Student: The target is a DUF503 domain-containing protein from Zooshikella.

Its sequence is: MHIRLIIFSLQLPGCRSLKEKRQRMAGFKDKFGRLSNVAVTESDYHNSHDLAEWNAVIISKDKQTIERITSQIESGLTSMDVVITEVKSEWI

The starting nanobody is: EVQLVESGGGLVQAGGSLRLFCAASGFTVSNYVMAWLRQAPGKRREWVALINNNGAIYYADSVKDRFTISRDNAKNTVSLQMNSLKPEDTAIYFCARLEYGARTLWGQGTQVTVSS

Backbone model:
């Protein structure tokens, strides 16, 4: 069983309110937070309308499955007009 | 502010049982990924049990079917029931709120010693 911890640093261009940020990020949270082997939590910038920081925990017996899910998260963020400014990860 | 405090460690004979407790303050355990990890002398720290914020539970292969993680949302605690203990389970056990790198919140650890 492998566990990957990931932190995503994000910018939301053109986002002008916390309500708009919550609406954009709700789609992300709904899509990826429902997976039984993925947990996503906002870890910083809770009061910023155009910055966000999210952690993901991904668990699988297969590292290749974790890599595929990581790529799906990155693609999902890009498709939501969210700019990924940094991605850091570690295995535990 | 935010804190984790472990308890329940001790000395036990092989085949015995212990229950560890982790009390959280300053945050709600059900909003985070909570885990138990352990570190034996001279070894790297390893995870043993984990409960996701959605309630999904995972175990390391070495403890599967012997250890049970549970969460009590009313008391804001996480517990680890350890059964059929073996000498190789001897370690310092840590409760953690898992996030990337330095954002992980750690308890102080509680020693578990299993004698043969």
């Amino acid at each position: 069983m492998h566990i990957r911890l990931i932190i995503f640093s994000l910018q939301l261009p053109g986002c002008r309110s916390l309500k708009e940020k919550r609406q954009r990020m709700a789609g992300f949270k709904d899509k990826f937070g429902r997976l039984s082997n993925v947990a996503v939590t906002e870890s910083d910038y809770h009061n910023s309308h155009d910055l966000a920081e999210w952690n993901a925990v991904i668990i699988s017996k297969d590292k290749q499955t974790i890599e595929r899910i990581t790529s799906q998260i990155e693609s999902g963020l890009t498709s939501m007009d969210v700019v990924i400014t940094e991605v850091k990860s570690e295995w535990i | 502010e935010v804190q984790l405090v472990e308890s329940g460690g001790g000395l036990v004979q092989a085949g015995g049982s212990l229950r560890l407790f982790c009390a959280a303050s300053g945050f709600t355990v059900s909003n985070y990924v909570m885990a138990w990890l352990r570190q034996a002398p001279g070894k790297r720290r390893e995870w043993v049990a984990l409960i996701n914020n959605n309630g999904a539970i995972y175990y390391a292969d070495s403890v599967k079917d012997r250890f049970t993680i549970s969460r009590d949302n009313a008391k804001n605690t996480v517990s680890l029931q350890m059964n059929s203990l073996k000498p190789e389970d001897t370690a310092i056990y840590f409760c953690a709120r898992l996030e990337y790198g330095a954002r992980t919140l750690w308890g102080q650890g509680t020693q578990v010693t299993v004698s043969s």

Tutor: Every structure and binding outcome here is a computer prediction, not a measurement.

Student: Do A56N and E99L together raise, lower or preserve predicted binding?

Tutor: They raise predicted binding, and this design becomes the incumbent. In CDR2, Ala56 only grazes target Ser36, whereas Asn56 hydrogen-bonds to its backbone, though binder Asn54 loses its bond to the backbone of target Leu35. In CDR3, Leu99 rests against target Asn55 as glutamate does. Removing a negative charge near target Asp44 and Glu53 may help, but neither swap can be credited alone.

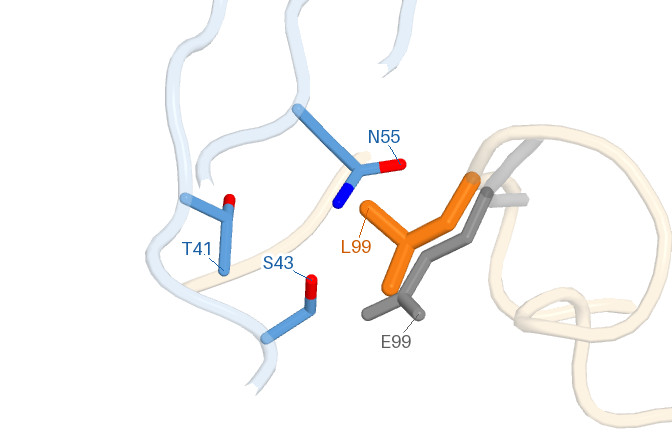
E99L, with the old side chain gray, the new one orange, and target Thr41, Ser43 and Asn55 blue. Throughout, dashed lines are the polar contacts of just the one model drawn; the discussion ignores those that don't recur across predictions.

Student: How do you rate L50M, L99I and Y100Q?

Tutor: Very harmful to predicted binding. The nanobody has no reliable placement, so only the old contacts offer clues. Its Leu50 sits against target Ile3 and Ile59, while its Tyr100 covers target Leu5, Ile7 and Lys88 through Glu90. Losing that broad ring is a plausible cause, though the other swaps may contribute.

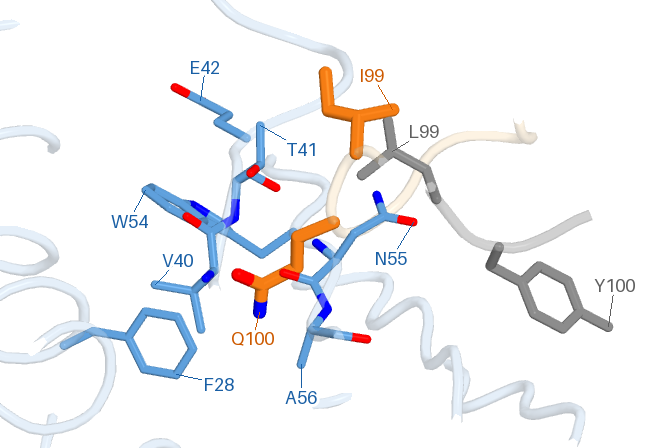
Y100Q and L99I overlaid on the earlier pose, with target Thr41, Trp54 and Asn55.

Student: Relative to the incumbent, would V33I, L98I and L99I be expected to raise or lower binding?

Tutor: They are expected to lower it sharply. Binder Val33, Leu98 and Leu99 meet target Val57, Ile92 and Asn55 respectively, and after the swaps the binding position is uncertain. All stay hydrophobic, which suggests that size and branching matter somewhere among them.

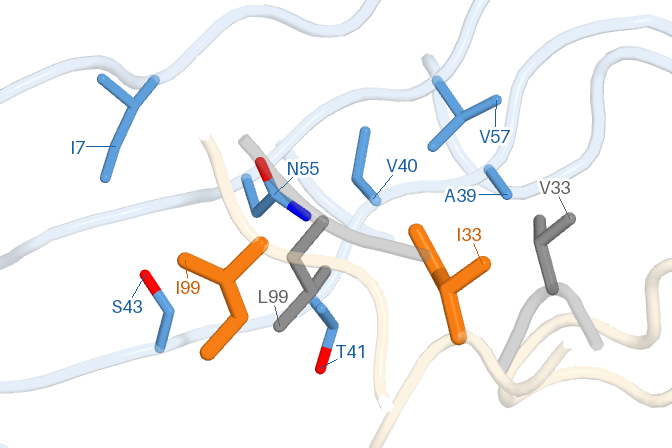
L99I and V33I, with target Thr41, Asn55 and Val57.

Student: Do N52F, N56F and L98G strengthen or weaken the modelled complex?

Tutor: They are predicted to weaken it greatly, leaving no dependable pose. Both binder asparagines hydrogen-bond to the backbone of target Ser36, which phenylalanine side chains cannot do, and glycine has no side chain to offer target Ile92. Any of these losses could matter.

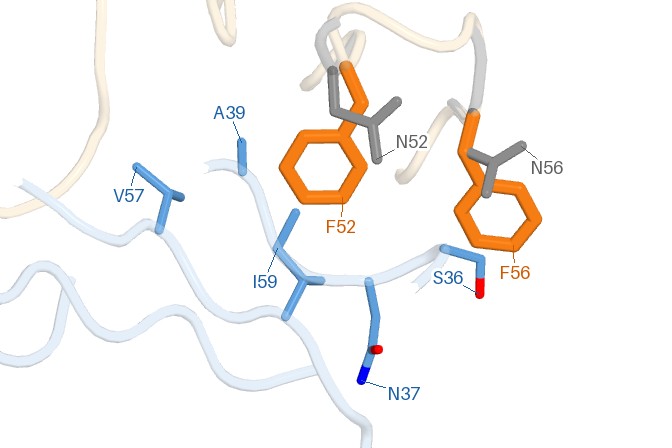
N52F and N56F overlaid on the earlier pose, with target Ser36, Asn37 and Ile59.

Student: Do V33T and R103F raise, lower or preserve computed binding?

Tutor: They lower predicted binding steeply, and no clear arrangement emerges. Binder Arg103 forms salt bridges with target Asp44 and Glu53, which an uncharged ring cannot replace. Threonine also brings a hydroxyl where valine meets the hydrophobic target Val57, so both swaps are suspects.

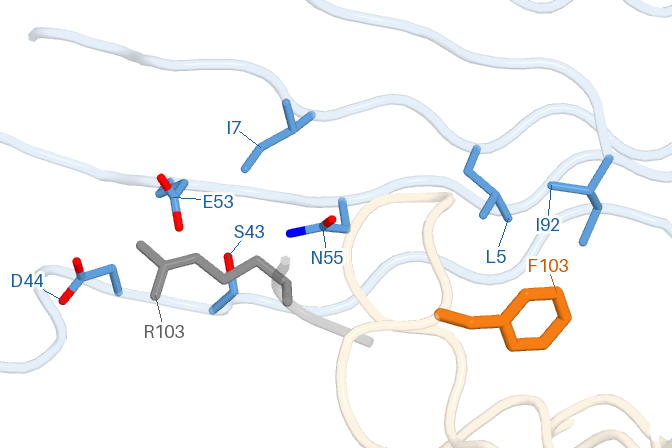
R103F overlaid on the earlier pose, with target Ile7, Asp44 and Glu53.

Student: How do Y32L and Y58Q rate?

Tutor: Very damaging to expected binding. Binder Tyr32 leans on target Thr41, and binder Tyr58 on target Met1 and Ile59. The new contacts cannot be modelled with confidence, but the replacements may lack the flat surface those rings supply.

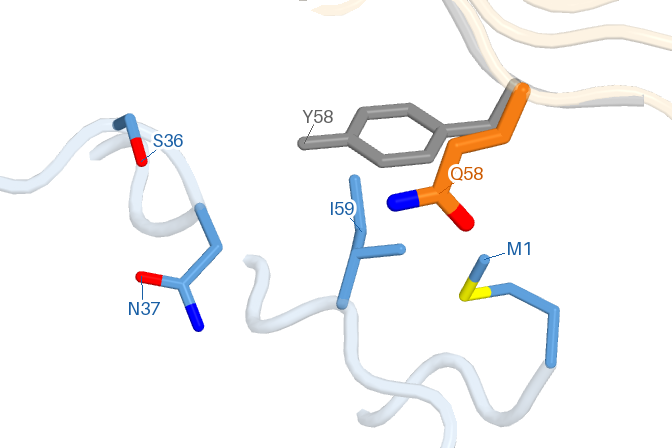
Y58Q overlaid on the earlier pose, with target Met1, Asn37 and Ile59.

Student: Is Y32D alone predicted to raise or lower binding compared with the incumbent?

Tutor: Lower it, the prediction says. Asp32 in CDR1 scarcely reaches target Thr41, and binder Leu50 loses contact with target Ile3. A short, charged side chain seems a poor substitute for the ring's packing.

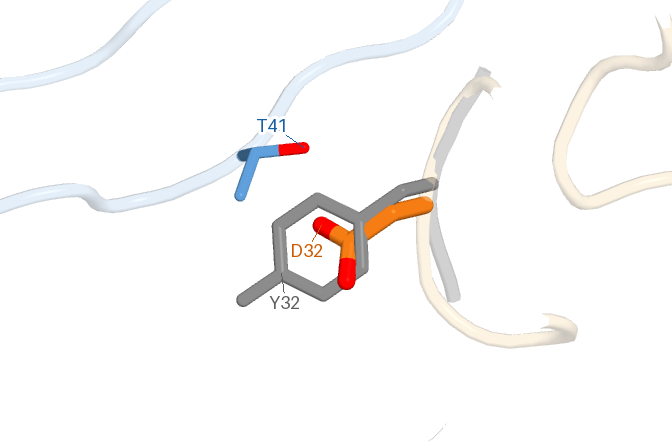
Y32D, with target Thr41.

Student: Does G101V strengthen or weaken the predicted complex?

Tutor: It weakens the modelled complex. Binder Gly101 makes a backbone hydrogen bond to target Glu90, while valine merely presses against that residue. Binder Tyr100 also loses Glu90, and binder Arg103 gives up its salt bridge to target Asp44 while gaining contact with target Ile7. Glycine probably permits a loop shape that valine disturbs.

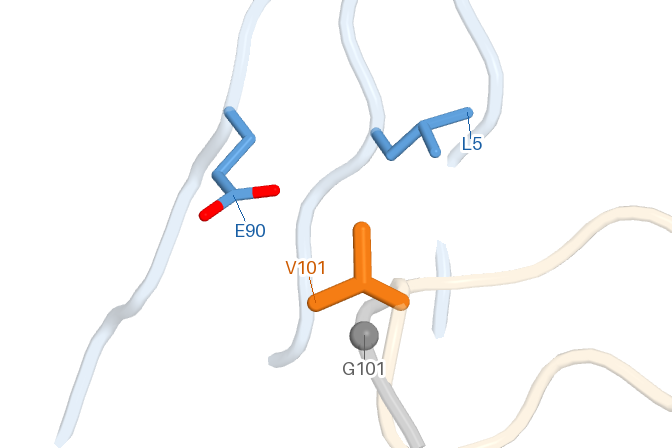
G101V, with target Leu5 and Glu90.

Student: Do N53F and L99Y raise, lower or preserve modelled binding?

Tutor: They lower it greatly in the prediction, despite added packing. Binder Phe53 settles on target Ala39, binder Tyr99 reaches target Thr41 and Ser43 as well as Asn55, and binder Leu98 gains target Leu5. However, binder Asn52 and Asn54 lose their hydrogen bonds to the backbone of target Ser36. The added bulk may push CDR2 out of place.

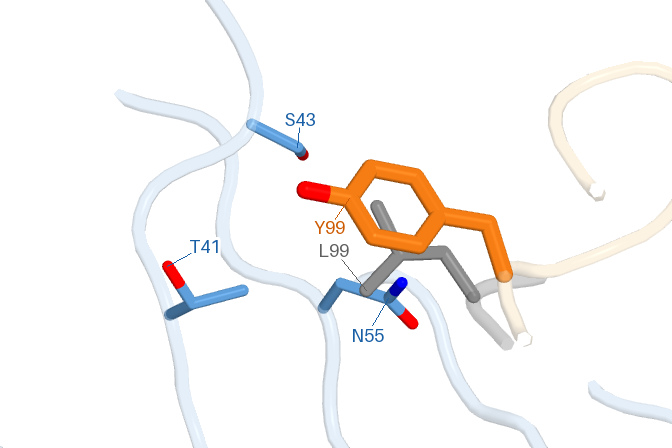
L99Y, with target Thr41, Ser43 and Asn55.

Student: How do you rate T28A, N53P and Y58F?

Tutor: Beneficial in the prediction, and all three enter the incumbent. Binder Pro53 nestles against target Ala39, which asparagine only brushes. Binder Phe58 keeps target Met1 and Ile59 and adds Asn37, so the tyrosine hydroxyl seems dispensable. Binder Asn54 moves its hydrogen bond from the backbone of target Ser36 to that of Leu35, and binder Asn56 now also packs against Ser36. Binder position 28 has no consistent contact either way. A closer CDR2 fit may explain the gain, but no swap is isolated.

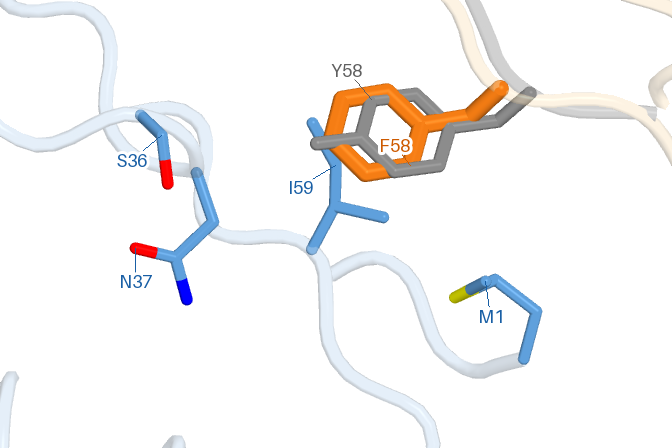
Y58F, with target Met1, Asn37 and Ile59.

Student: Relative to this incumbent, would V33L and N52Y be expected to raise or lower binding?

Tutor: They are predicted to lower it by a lot. Binder Leu33 keeps target Val57 and adds Ala39. Binder Tyr52 trades the bond to target Ser36 for bonds to the backbone of Asn37 and Val57, and spreads over Asn37 through Ala39 and Ile59. Meanwhile binder Leu50 loses target Ile59. Crowding is possible, but the contacts do not readily explain so large a drop.

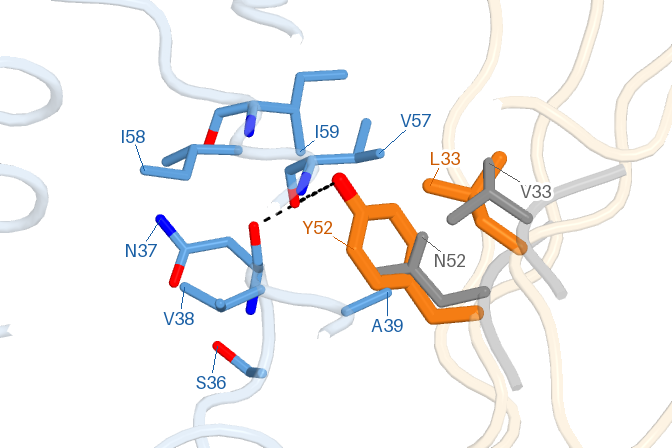
N52Y and V33L, with target Asn37, Ala39, Val57 and Ile59.

Student: Does R103P strengthen or weaken the modelled complex?

Tutor: It is expected to weaken it severely, with no trustworthy pose remaining. Proline cannot form arginine's salt bridges to target Asp44 and Glu53, and it also constrains the backbone. The position clearly matters in the model, perhaps through both charge and loop shape.

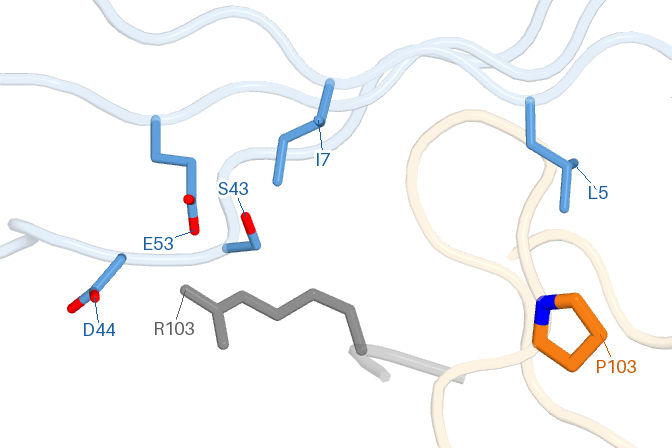
R103P overlaid on the earlier pose, with target Asp44 and Glu53.

Student: Do Y32D, L98V and R103Y raise, lower or preserve predicted binding?

Tutor: They lower computed binding heavily, and the new contacts are unresolved. Y32D is already unfavorable alone in an earlier design, valine has less reach toward target Ile92, and tyrosine offers no positive charge to target Asp44 and Glu53. These costs may add up.

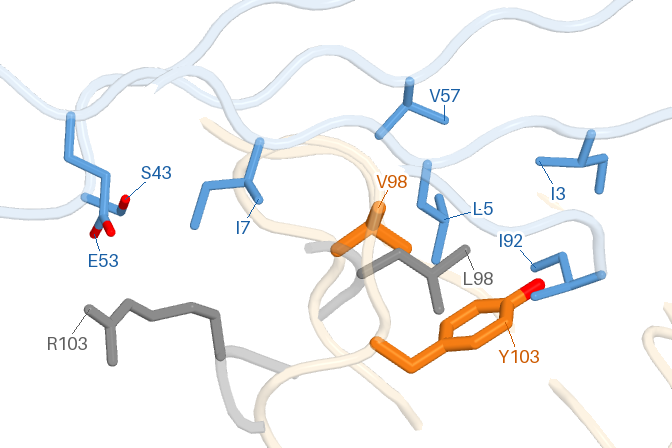
R103Y and L98V overlaid on the earlier pose, with target Leu5, Glu53 and Ile92.

Student: How do V33I, N54S and F58L rate?

Tutor: Very harmful, by the prediction, and the nanobody cannot be placed reliably. Isoleucine adds bulk beside target Val57, serine may fall short of the backbone of target Leu35, and leucine removes the ring against target Met1, Asn37 and Ile59. V33I again appears in a poor design, but never alone.

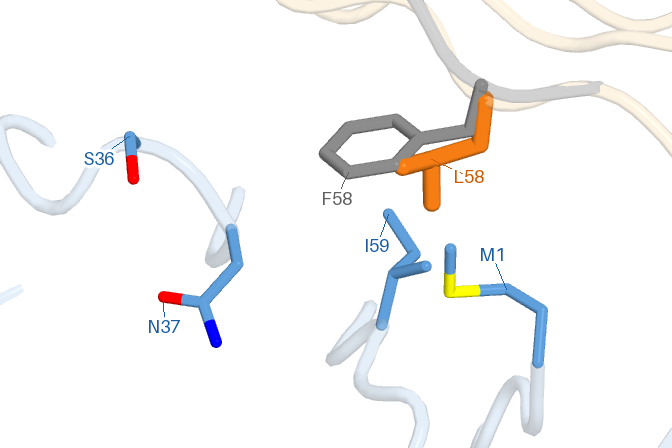
F58L overlaid on the earlier pose, with target Met1, Asn37 and Ile59.

Student: Are Y32F, L50I and N52V predicted to raise or lower binding compared with the incumbent?

Tutor: Neither; predicted binding stays about the same, so the incumbent stands. Binder Phe32 keeps target Thr41, suggesting that the ring suffices. Binder Ile50 holds target Ile3 but loses Ile59, and binder Val52 gives up the hydrogen bond, only skimming target Ser36 and Ile59. Binder Asn56 also stops packing against Ser36. These losses appear tolerable in this combination.

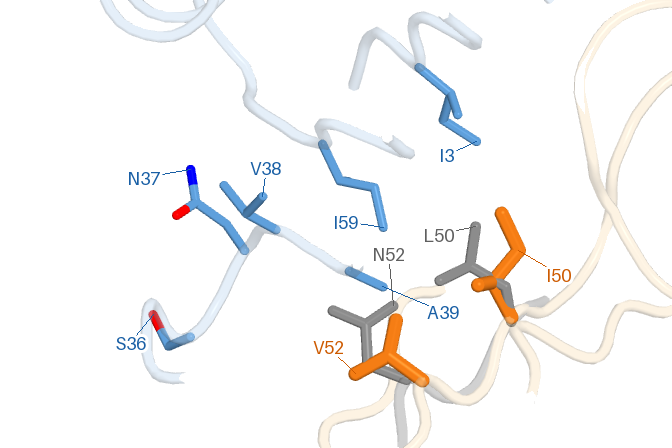
N52V and L50I, with target Ile3, Ser36 and Ile59.

Student: Do L50W, N54H and Y100N strengthen or weaken the modelled complex?

Tutor: They weaken the predicted complex drastically and leave its arrangement uncertain. Tryptophan may be too large for leucine's place against target Ile3 and Ile59, and histidine may not keep the bond to target Leu35. Asparagine probably cannot span target Ile7 and Lys88 through Glu90 as tyrosine does.

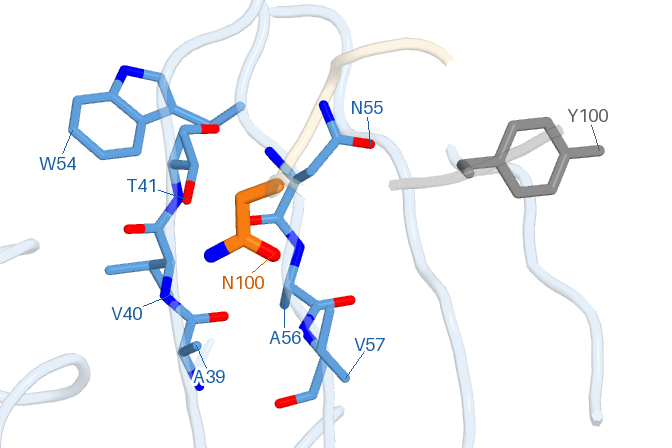
Y100N overlaid on the earlier pose, with target Thr41, Asn55 and Val57.

Student: Do L99Q and R103S raise, lower or preserve computed binding?

Tutor: They lower expected binding sharply. Binder Gln99 still lies against target Asn55, but binder Ser103 makes no lasting contact, so the salt bridges to target Asp44 and Glu53 vanish. That points toward the missing arginine, without clearing L99Q.

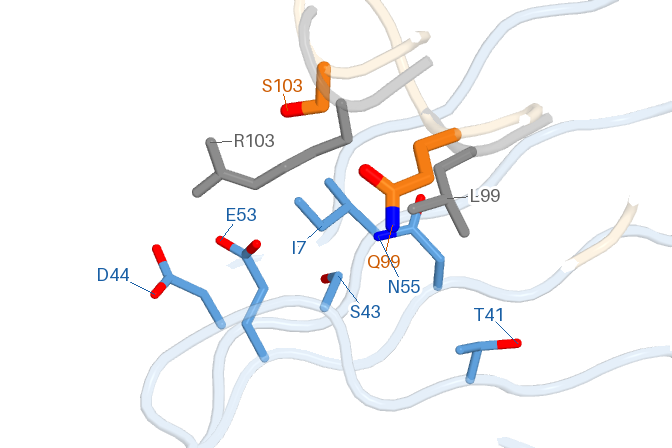
L99Q and R103S, with target Asp44, Glu53 and Asn55.

Student: How do you rate N52L?

Tutor: Beneficial to predicted binding, and it joins the incumbent. Binder Leu52 exchanges the hydrogen bond to target Ser36 for packing against Asn37 and Ile59. Binder Leu99 gains target Thr41, while binder Asn56 loses its packing against Ser36 but keeps its hydrogen bond. Leucine seems to fill a space that valine hardly reaches and aromatic rings may overfill, although those alternatives come only with other swaps.

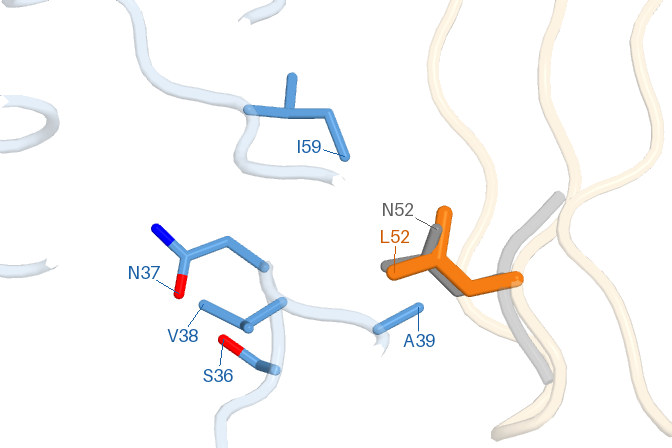
N52L, with target Ser36, Asn37 and Ile59.

Student: Which design is best overall?

Tutor: This one, carrying T28A, N52L, N53P, A56N, Y58F and E99L. It is predicted to bind far better than the start, with a confidently modelled interface.

Its sequence is: EVQLVESGGGLVQAGGSLRLFCAASGFAVSNYVMAWLRQAPGKRREWVALILPNGNIFYADSVKDRFTISRDNAKNTVSLQMNSLKPEDTAIYFCARLLYGARTLWGQGTQVTVSS

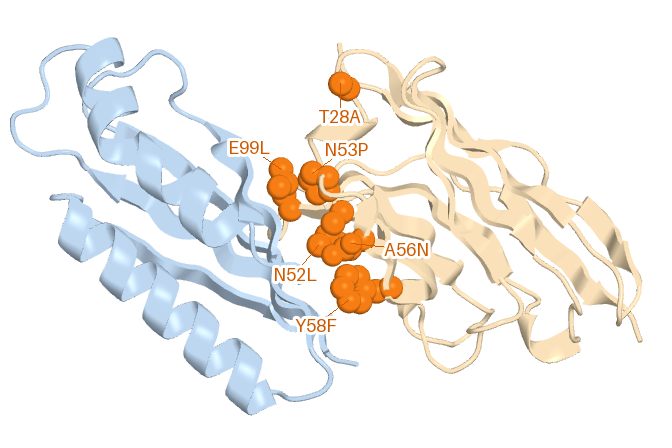
The final complex, with the target pale blue, the binder pale orange and side chains that differ from the start as orange spheres.

Student: What does this target want from a binder?

Tutor: The predictions favor closely fitted hydrophobic packing across its strands, with a few polar anchors. In the binder's CDR3, that means Arg103 for target Asp44 and Glu53, flexible Gly101 for the backbone bond to target Glu90, and the Tyr100 ring over target Leu5, Ile7 and Lys88 through Glu90. Binder Leu98 suits target Ile92, and binder Leu99 suits target Thr41 and Asn55.

Elsewhere they favor binder Trp47, Leu50, Leu52 and Phe58 over the patch formed by target Met1, Ile3, Asn37 and Ile59, with compact Pro53 at target Ala39 and Asn56 bonding to the backbone of target Ser36. In CDR1, they prefer a ring at 32 against target Thr41 and small Val33 against target Val57.

They argue against replacing binder Arg103, or putting valine at 101 or aspartate at 32. Less certainly, because the swaps come in groups, they disfavor removing the rings at 58 and 100, altering Val33 or Leu98, and adding aromatic rings at 50, 52, 53, 56 or 99, even where the extra bulk makes new contacts.